Q: The target is a PqqD family chaperone of lasso peptide biosynthesis from Streptomyces microflavus.

Target sequence: MSHHLQADVSIVETADGAVLLHQRTGLYWQLNSVGLHVVQGLVRGGSVEQVAEDLSRRYEVQMEQAEADIASVLQQLSEADLIRSAK

Starting minibinder: MSEERERLLKNAYLLEVVMREASPRFSEEVAERLERRGGSYVYRGMSPEELKEYLREEGLDDLIPIVDEIVENPMDFTAEELKRRIREALSQ

Structure prediction before any mutation:
């Protein structure tokens, strides 16, 4: 499973995370630094398991929580038409 | 095209700065939702209209003109100058 930002989505990194802009609608979303880490890991080709292992190690969370958090981020970004998944 | 994208991104970034600087109570609630312990790493940003309504509800009406200035001329701001201006307004 691979993940990509939609073509009409712009991202700008901030000191505390990032802002994602959907150009067609003008709506924007905020990511904290953990959320940005998740998006970057997945877009660079990391698996959910690999990103979850990295989160678990870096932020001292259980793997189950890290996987749930990643699933939640993906669901929200997909519902907002910011990200797509492909095999 | 690139210029309009840059303006929209800067507008969104500066509105986020206003929200984070303007309300210690909102900042505490936002901080929990933005920190991984709250389980939320992403959420939709407020539109200028939503932010102005939030500021009215919190008694921070003095900040509303800053929101209007950002919408009109986002490229005229730096984040550091905006933060200073907001902090000064709140210390009044």
């Amino acid at each position: 499973m691979s993940h990509h930002l939609q073509a009409d989505v712009s991202i700008v990194e901030t000191a505390d995370g990032a802002v994602l802009l959907h150009q067609r609608t003008g709506l924007y979303w905020q990511l904290n630094s953990v959320g940005l880490h998740v998006v970057q890991g997945l877009v660079r080709g990391g698996s959910v398991e690999q990103v979850a292992e990295d989160l678990s190690r870096r932020y001292e969370v259980q793997m189950e929580q890290a996987e749930a958090d990643i699933a939640s981020v993906l669901q929200q970004l997909s519902e907002a038409d910011l990200i797509r998944s492909a095999k | 095209m690139s210029e309009e994208r840059e303006r929209l991104l800067k507008n969104a970034y500066l509105l986020e700065v206003v929200m984070r600087e303007a309300s210690p109570r909102f900042s505490e609630e936002v901080a929990e939702r933005l920190e991984r312990r709250g389980g939320s790493y992403v959420y939709r940003g407020m539109s200028p209209e939503e932010l102005k309504e939030y500021l009215r509800e919190e008694g921070l009406d003095d900040l509303i003109p800053i929101v209007d200035e950002i919408v009109e001329n986002p490229m005229d701001f730096t984040a550091e100058e905006l933060k200073r201006r907001i902090r000064e307004a709140l210390s009044q």

A: All structures and binding outcomes here are computed, not measured.

Q: What do the binder mutations p.Leu9Tyr and p.Leu15Thr do?

A: In the binder's first helix, Leu9 rests against target Ser10, Val12 and Leu21, and Leu15 against target Tyr28. Predicted affinity decreases, so the starting design remains the running best. The variant has no reliable pose to show which mutation is responsible.

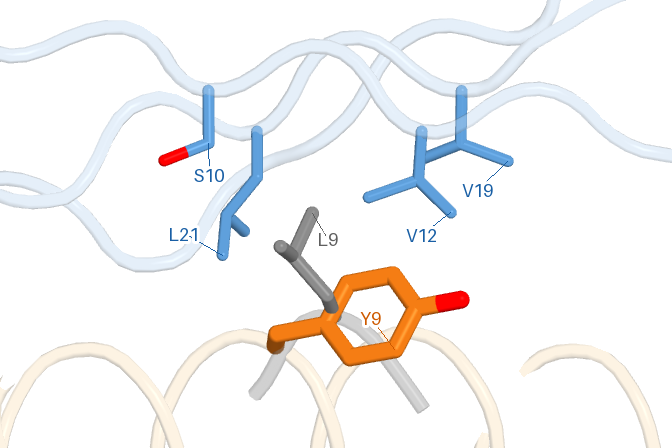
Binder p.Leu9Tyr, with the old side chain gray and the new one orange, beside target Ser10, Val12 and Leu21 in blue. Here and below, any dashes link polar atoms that lie close in one sampled model; the text follows the consensus of the predictions, so the two can differ.

Q: What about p.Ala12Tyr with p.Val42Trp?

A: Binder Ala12, in that same helix, touches target Tyr28, while Val42 on the binder's strand meets target Trp29, Leu31 and Gln76. The pair is predicted to be damaging and is dropped. Its placement is uncertain, so crowding by the large rings is only a guess.

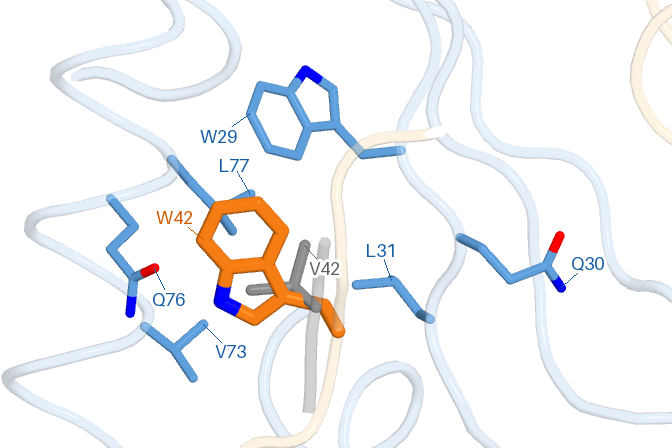
Binder p.Val42Trp near target Trp29, Leu31 and Gln76.

Q: And p.Arg44Ser alone?

A: Arg44 on the binder's strand lies against target Trp29. Predicted affinity is lower, and arginine stays. No dependable pose emerges, but serine is probably too short to cover the indole ring as arginine can.

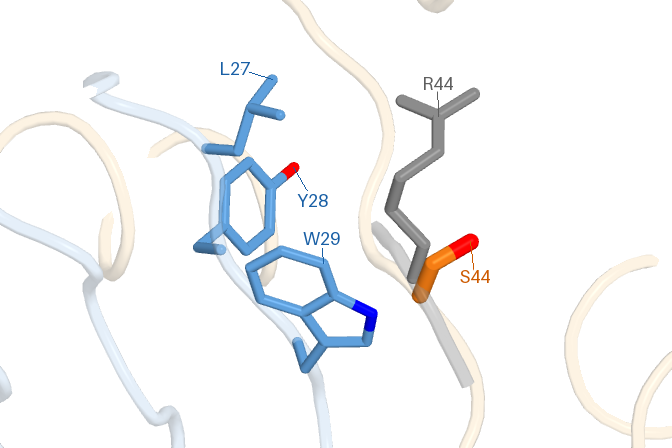
Binder p.Arg44Ser beside target Leu27, Tyr28 and Trp29.

Q: How does the variant with p.Tyr13Val, p.Leu34Gln and p.Val42Tyr fare?

A: Binder Tyr13 touches target Thr14, Leu34 in the second helix contacts target Asn32, and Val42 sits by target Trp29. Predicted affinity again falls below that of the starting design, which is retained. Without a trustworthy pose, the contacts offer no explanation.

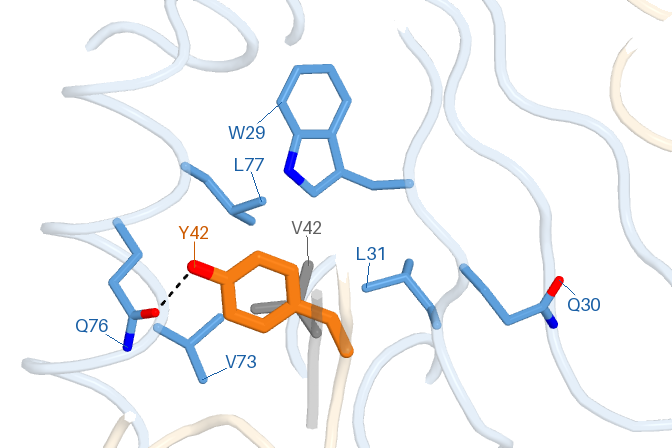
Binder p.Val42Tyr near target Trp29, Leu31 and Gln76.

Q: What happens with p.Glu16Tyr, p.Leu34Asn and p.Ser40Ala?

A: Binder Glu16 leans on target Gln30, Leu34 meets target Asn32 through packing and a backbone hydrogen bond, and loop residue Ser40 just grazes that asparagine. Predicted affinity increases, making this the running best.

Tyr16 spreads across target Thr14, Val19 and Gln30 and hydrogen bonds to target Asp16. Asn34 hydrogen bonds to target Asn32, while Ala40 touches target Val34 and bonds through its backbone to target Asp69. Replacing a negative charge near an aspartate with a hydrogen-bonding ring plausibly helps, though no mutation is isolated.

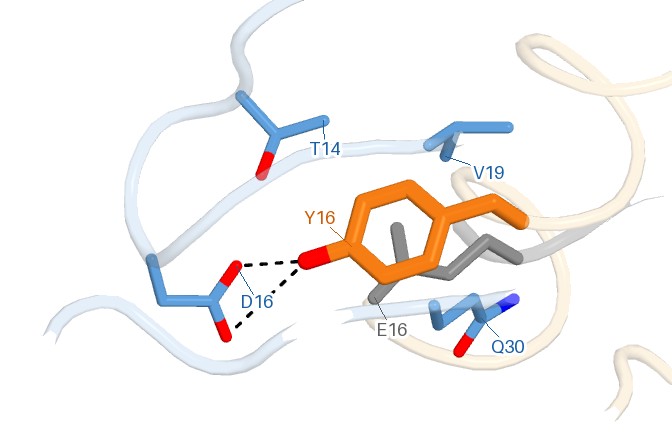
Binder p.Glu16Tyr with target Thr14, Asp16, Val19 and Gln30.

Q: From there, what do p.Ala12Ile, p.Leu15Lys and p.Tyr16Pro do?

A: Binder Ala12 and Leu15 both touch target Tyr28, and Tyr16 makes the contacts just described. Predicted affinity is much lower, so none is kept. The pose is unresolved, but proline removes the aromatic ring and probably distorts the helix, since it lacks a backbone amide hydrogen.

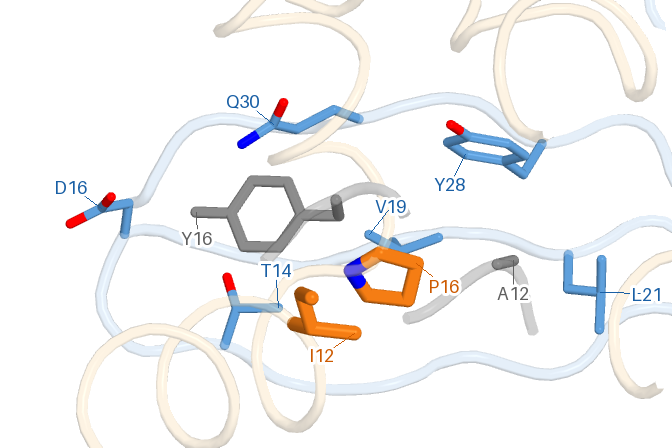
Binder p.Tyr16Pro and p.Ala12Ile near target Asp16, Val19 and Tyr28.

Q: How about p.Ala12Tyr, p.Gly38Ala and p.Ala40Tyr?

A: Binder Ala12 faces target Tyr28. In the loop, Gly38 skims target Val34, Tyr59 and Val61, and Ala40 contacts target Val34 and Asp69. This combination is predicted to be damaging, and the running best stands.

Tyr12 reaches target Leu21 and Tyr28, Ala38 touches target Ser72, and the Tyr40 backbone bonds to target Asn32. However, binder Leu15 loses target Tyr28, and Tyr16 loses its bond to target Asp16. The added bulk may displace useful contacts.

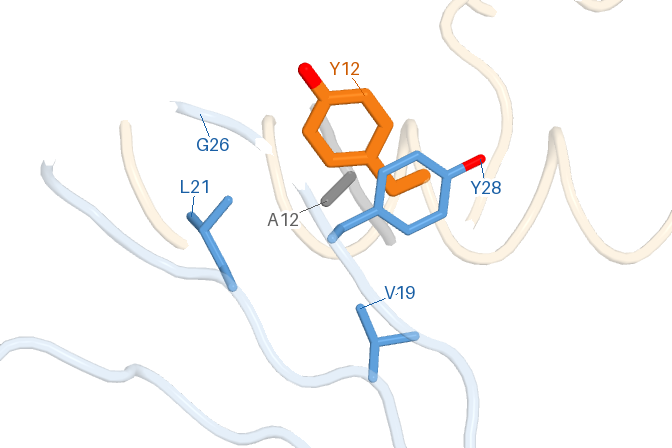
Binder p.Ala12Tyr beside target Val19, Leu21 and Tyr28.

Q: What follows from p.Leu15Asn, p.Arg44Leu and p.Met46Val?

A: Binder Leu15 and the Met46 backbone contact target Tyr28, while Arg44 covers target Trp29. Predicted affinity decreases sharply, and the variant is discarded. It cannot be placed reliably, though poorer packing around these two aromatic residues is a possible cause.

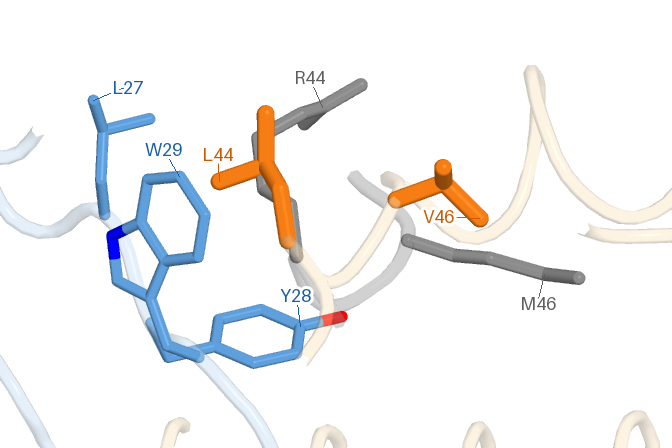
Binder p.Arg44Leu and p.Met46Val near target Leu27, Tyr28 and Trp29.

Q: And p.Ala40Gly with p.Tyr41Ala?

A: Binder Ala40 contacts target Val34 and Asp69, and its loop neighbour Tyr41 rests on target Asn32 and pairs with its backbone. Predicted affinity is much higher, and both mutations join the running best.

Gly40 only brushes target Asn32, while Ala41 preserves the backbone pairing. Elsewhere, binder Arg33 and Asn34 gain hydrogen bonds to target Asn32 and Asp16, respectively, although Leu15 and Tyr16 lose packing. A smaller, more flexible loop may let the binder settle better, but the contacts do not fully explain so large a gain.

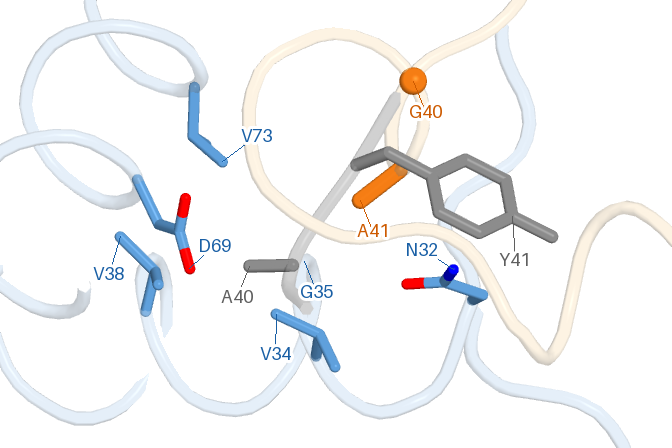
Binder p.Tyr41Ala and p.Ala40Gly with target Asn32, Val34, Asp69 and Val73.

Q: What does p.Gly45Leu do?

A: Binder Gly45, just past the strand, pairs backbone to backbone with target Tyr28. The mutation is predicted to be advantageous and is carried forward. Leu45 retains that bond and nestles against target Val19, Tyr28, Trp29 and Gln30, probably burying nonpolar surface that glycine leaves uncovered.

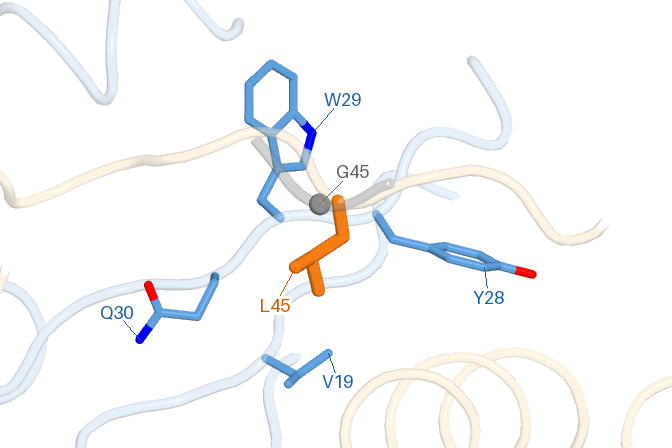
Binder p.Gly45Leu among target Val19, Tyr28, Trp29 and Gln30.

Q: What about p.Arg33Tyr?

A: Arg33, in the binder's second helix, hydrogen bonds to target Gln30 and, through its backbone, to target Asn32. Predicted affinity is far lower, so arginine remains. Tyr33 makes no lasting target contact, and binder Asn34 and Arg37 also lose contacts. The long, flexible arginine seems to anchor this stretch.

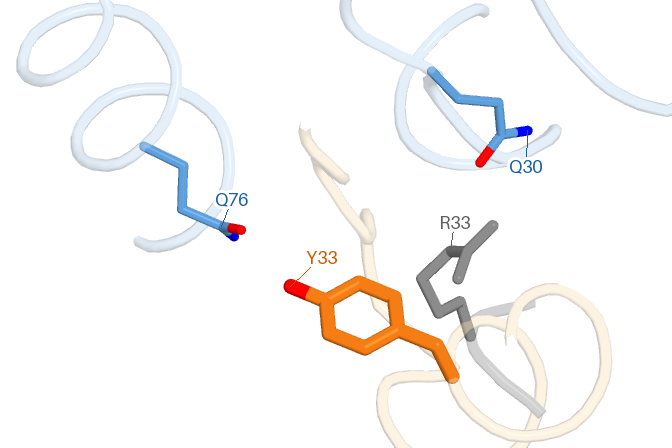
Binder p.Arg33Tyr with target Gln30 and Gln76.

Q: How does p.Arg5Tyr compare with the running best?

A: Binder Arg5, early in the first helix, hydrogen bonds to target Gln23 and the target Ala7 backbone, and lies against target Asp8. Predicted affinity decreases, and the mutation is left out. Tyr5 touches target Leu21 and Gln23 but makes neither hydrogen bond, suggesting that this polar edge prefers arginine's donors and charge.

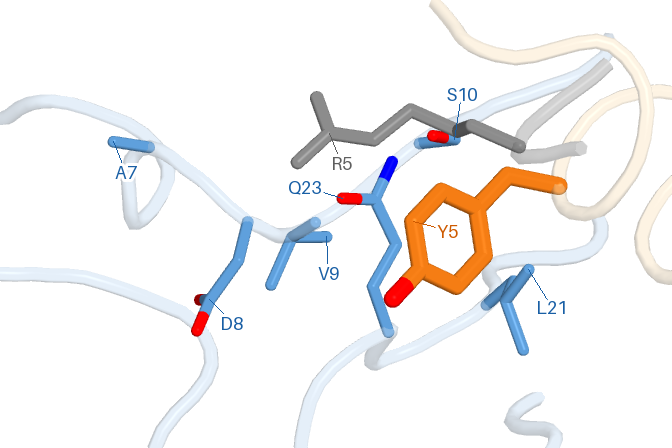
Binder p.Arg5Tyr near target Ala7, Asp8, Leu21 and Gln23.

Q: What is the effect of p.Gly40Ala, p.Ala41Tyr and p.Leu45Arg?

A: Binder Gly40 and Ala41 bond through their backbones to target Asn32, Ala41 also contacts target Val73 and Gln76, and Leu45 covers the patch around target Val19. The variant is predicted to be strongly damaging and is set aside.

Ala40 and Tyr41 resume their earlier contacts, while Arg45 keeps target Tyr28, Trp29 and Gln30 but misses Val19. Restoring the bulkier loop probably costs something, and a charge at position 45 may too.

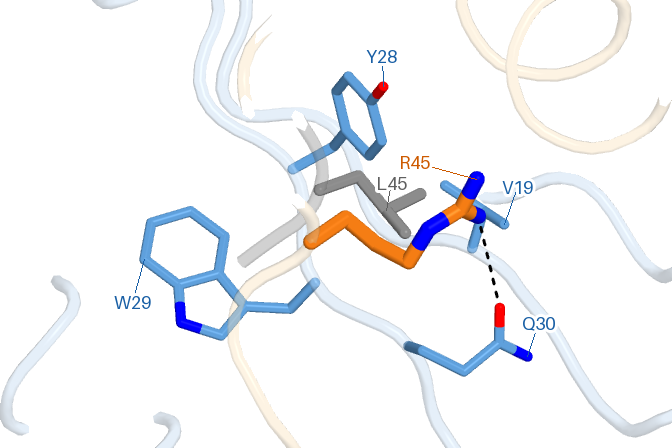
Binder p.Leu45Arg among target Val19, Tyr28, Trp29 and Gln30.

Q: And p.Arg5Tyr combined with p.Arg37Tyr and p.Tyr43Arg?

A: Binder Arg5 holds the edge around target Gln23. Loop residue Arg37 runs along target Val34, Tyr59, Val61 and Gln65 and forms a salt bridge with target Asp69, while Tyr43 pairs with the target Gln30 backbone. Predicted affinity decreases steeply, leaving the running best unchanged.

Tyr5 bonds to target Gln23, and Arg43 maintains the backbone pairing. Tyr37 keeps much of the packing but cannot form the salt bridge, which may compound the cost seen for p.Arg5Tyr alone.

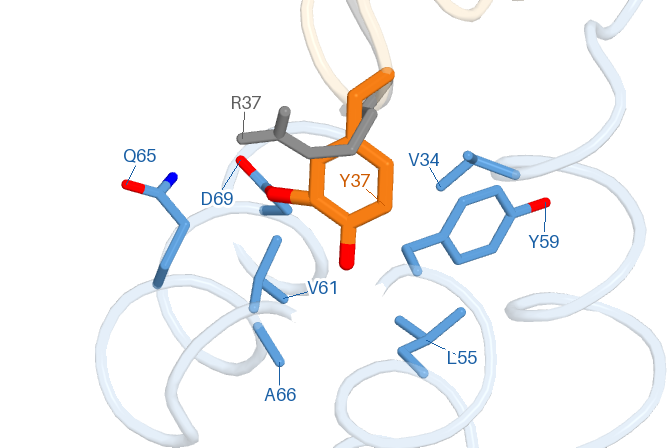
Binder p.Arg37Tyr with target Val34, Tyr59, Val61 and Asp69.

Q: What about p.Leu8Trp, p.Tyr16Thr and p.Arg37His?

A: Binder Leu8 touches target Leu21, Tyr16 spans target Thr14, Val19 and Gln30, and Arg37 pairs with target Asp69. Predicted affinity is much lower, and none is adopted. No pose is convincing, but threonine and histidine may be too short to replace those contacts.

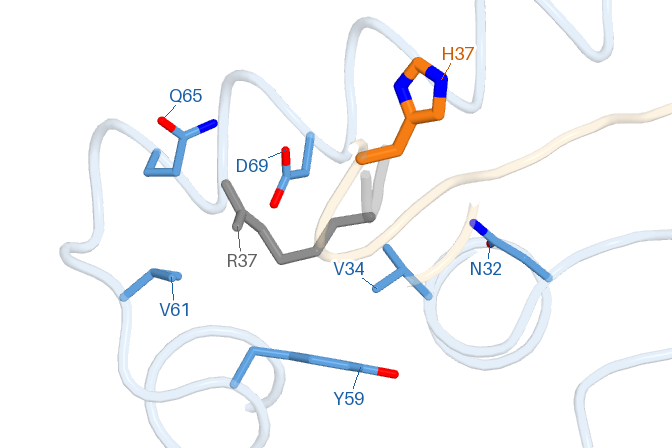
Binder p.Arg37His, overlaid on the earlier design's pose, near target Val34, Tyr59 and Asp69.

Q: What does p.Val42Tyr do by itself?

A: Binder Val42 now sits against target Trp29, Gln76 and Leu77, with a backbone hydrogen bond to that glutamine. The mutation is predicted to be highly damaging, so valine stays. Tyr42 touches the same residues but loses the bond, and binder Arg5, Leu8 and Asn11 lose contacts farther away. The ring may be too large for this site, shifting the whole binder.

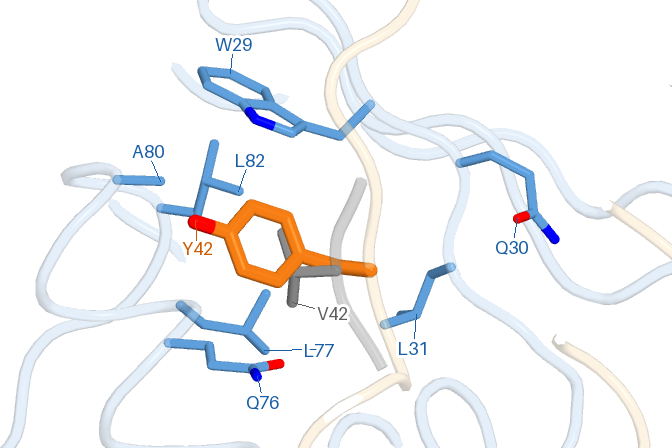
Binder p.Val42Tyr beside target Trp29, Gln76 and Leu77.

Q: Which design is best overall?

A: It carries p.Glu16Tyr, p.Leu34Asn, p.Ser40Gly (by way of alanine), p.Tyr41Ala and p.Gly45Leu. Its predicted affinity is far higher than the starting design's, and its interface is modelled with confidence.

Final sequence: MSEERERLLKNAYLLYVVMREASPRFSEEVAERNERRGGGAVYRLMSPEELKEYLREEGLDDLIPIVDEIVENPMDFTAEELKRRIREALSQ

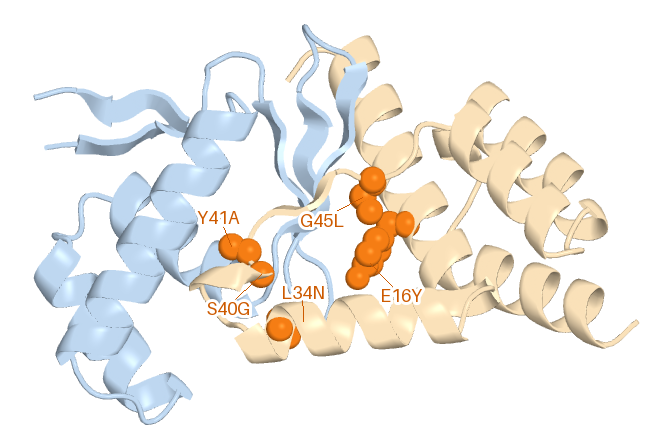
The final complex, with the target pale blue, the binder pale orange and side chains that differ from the start as orange spheres.

Q: What does this target want from a binder?

A: The predictions favor a binder segment whose backbone pairs, at positions 41, 43 and 45, with target Asn32, Gln30 and Tyr28. Along it they favor compact valine at 42, long arginine at 44 over target Trp29, and hydrophobic leucine at 45 reaching target Val19. They also favor hydrogen-bonding arginines at 5 and 33, facing target Gln23 and Gln30.

On evidence from combined mutations only, they favor small binder residues at 40 and 41, tyrosine at 16, asparagine at 34, and arginine at 37 opposite target Asp69. They disfavor tyrosine in place of the anchoring arginines and large rings at 42, and, less certainly, bulk at 12 or proline within the first helix.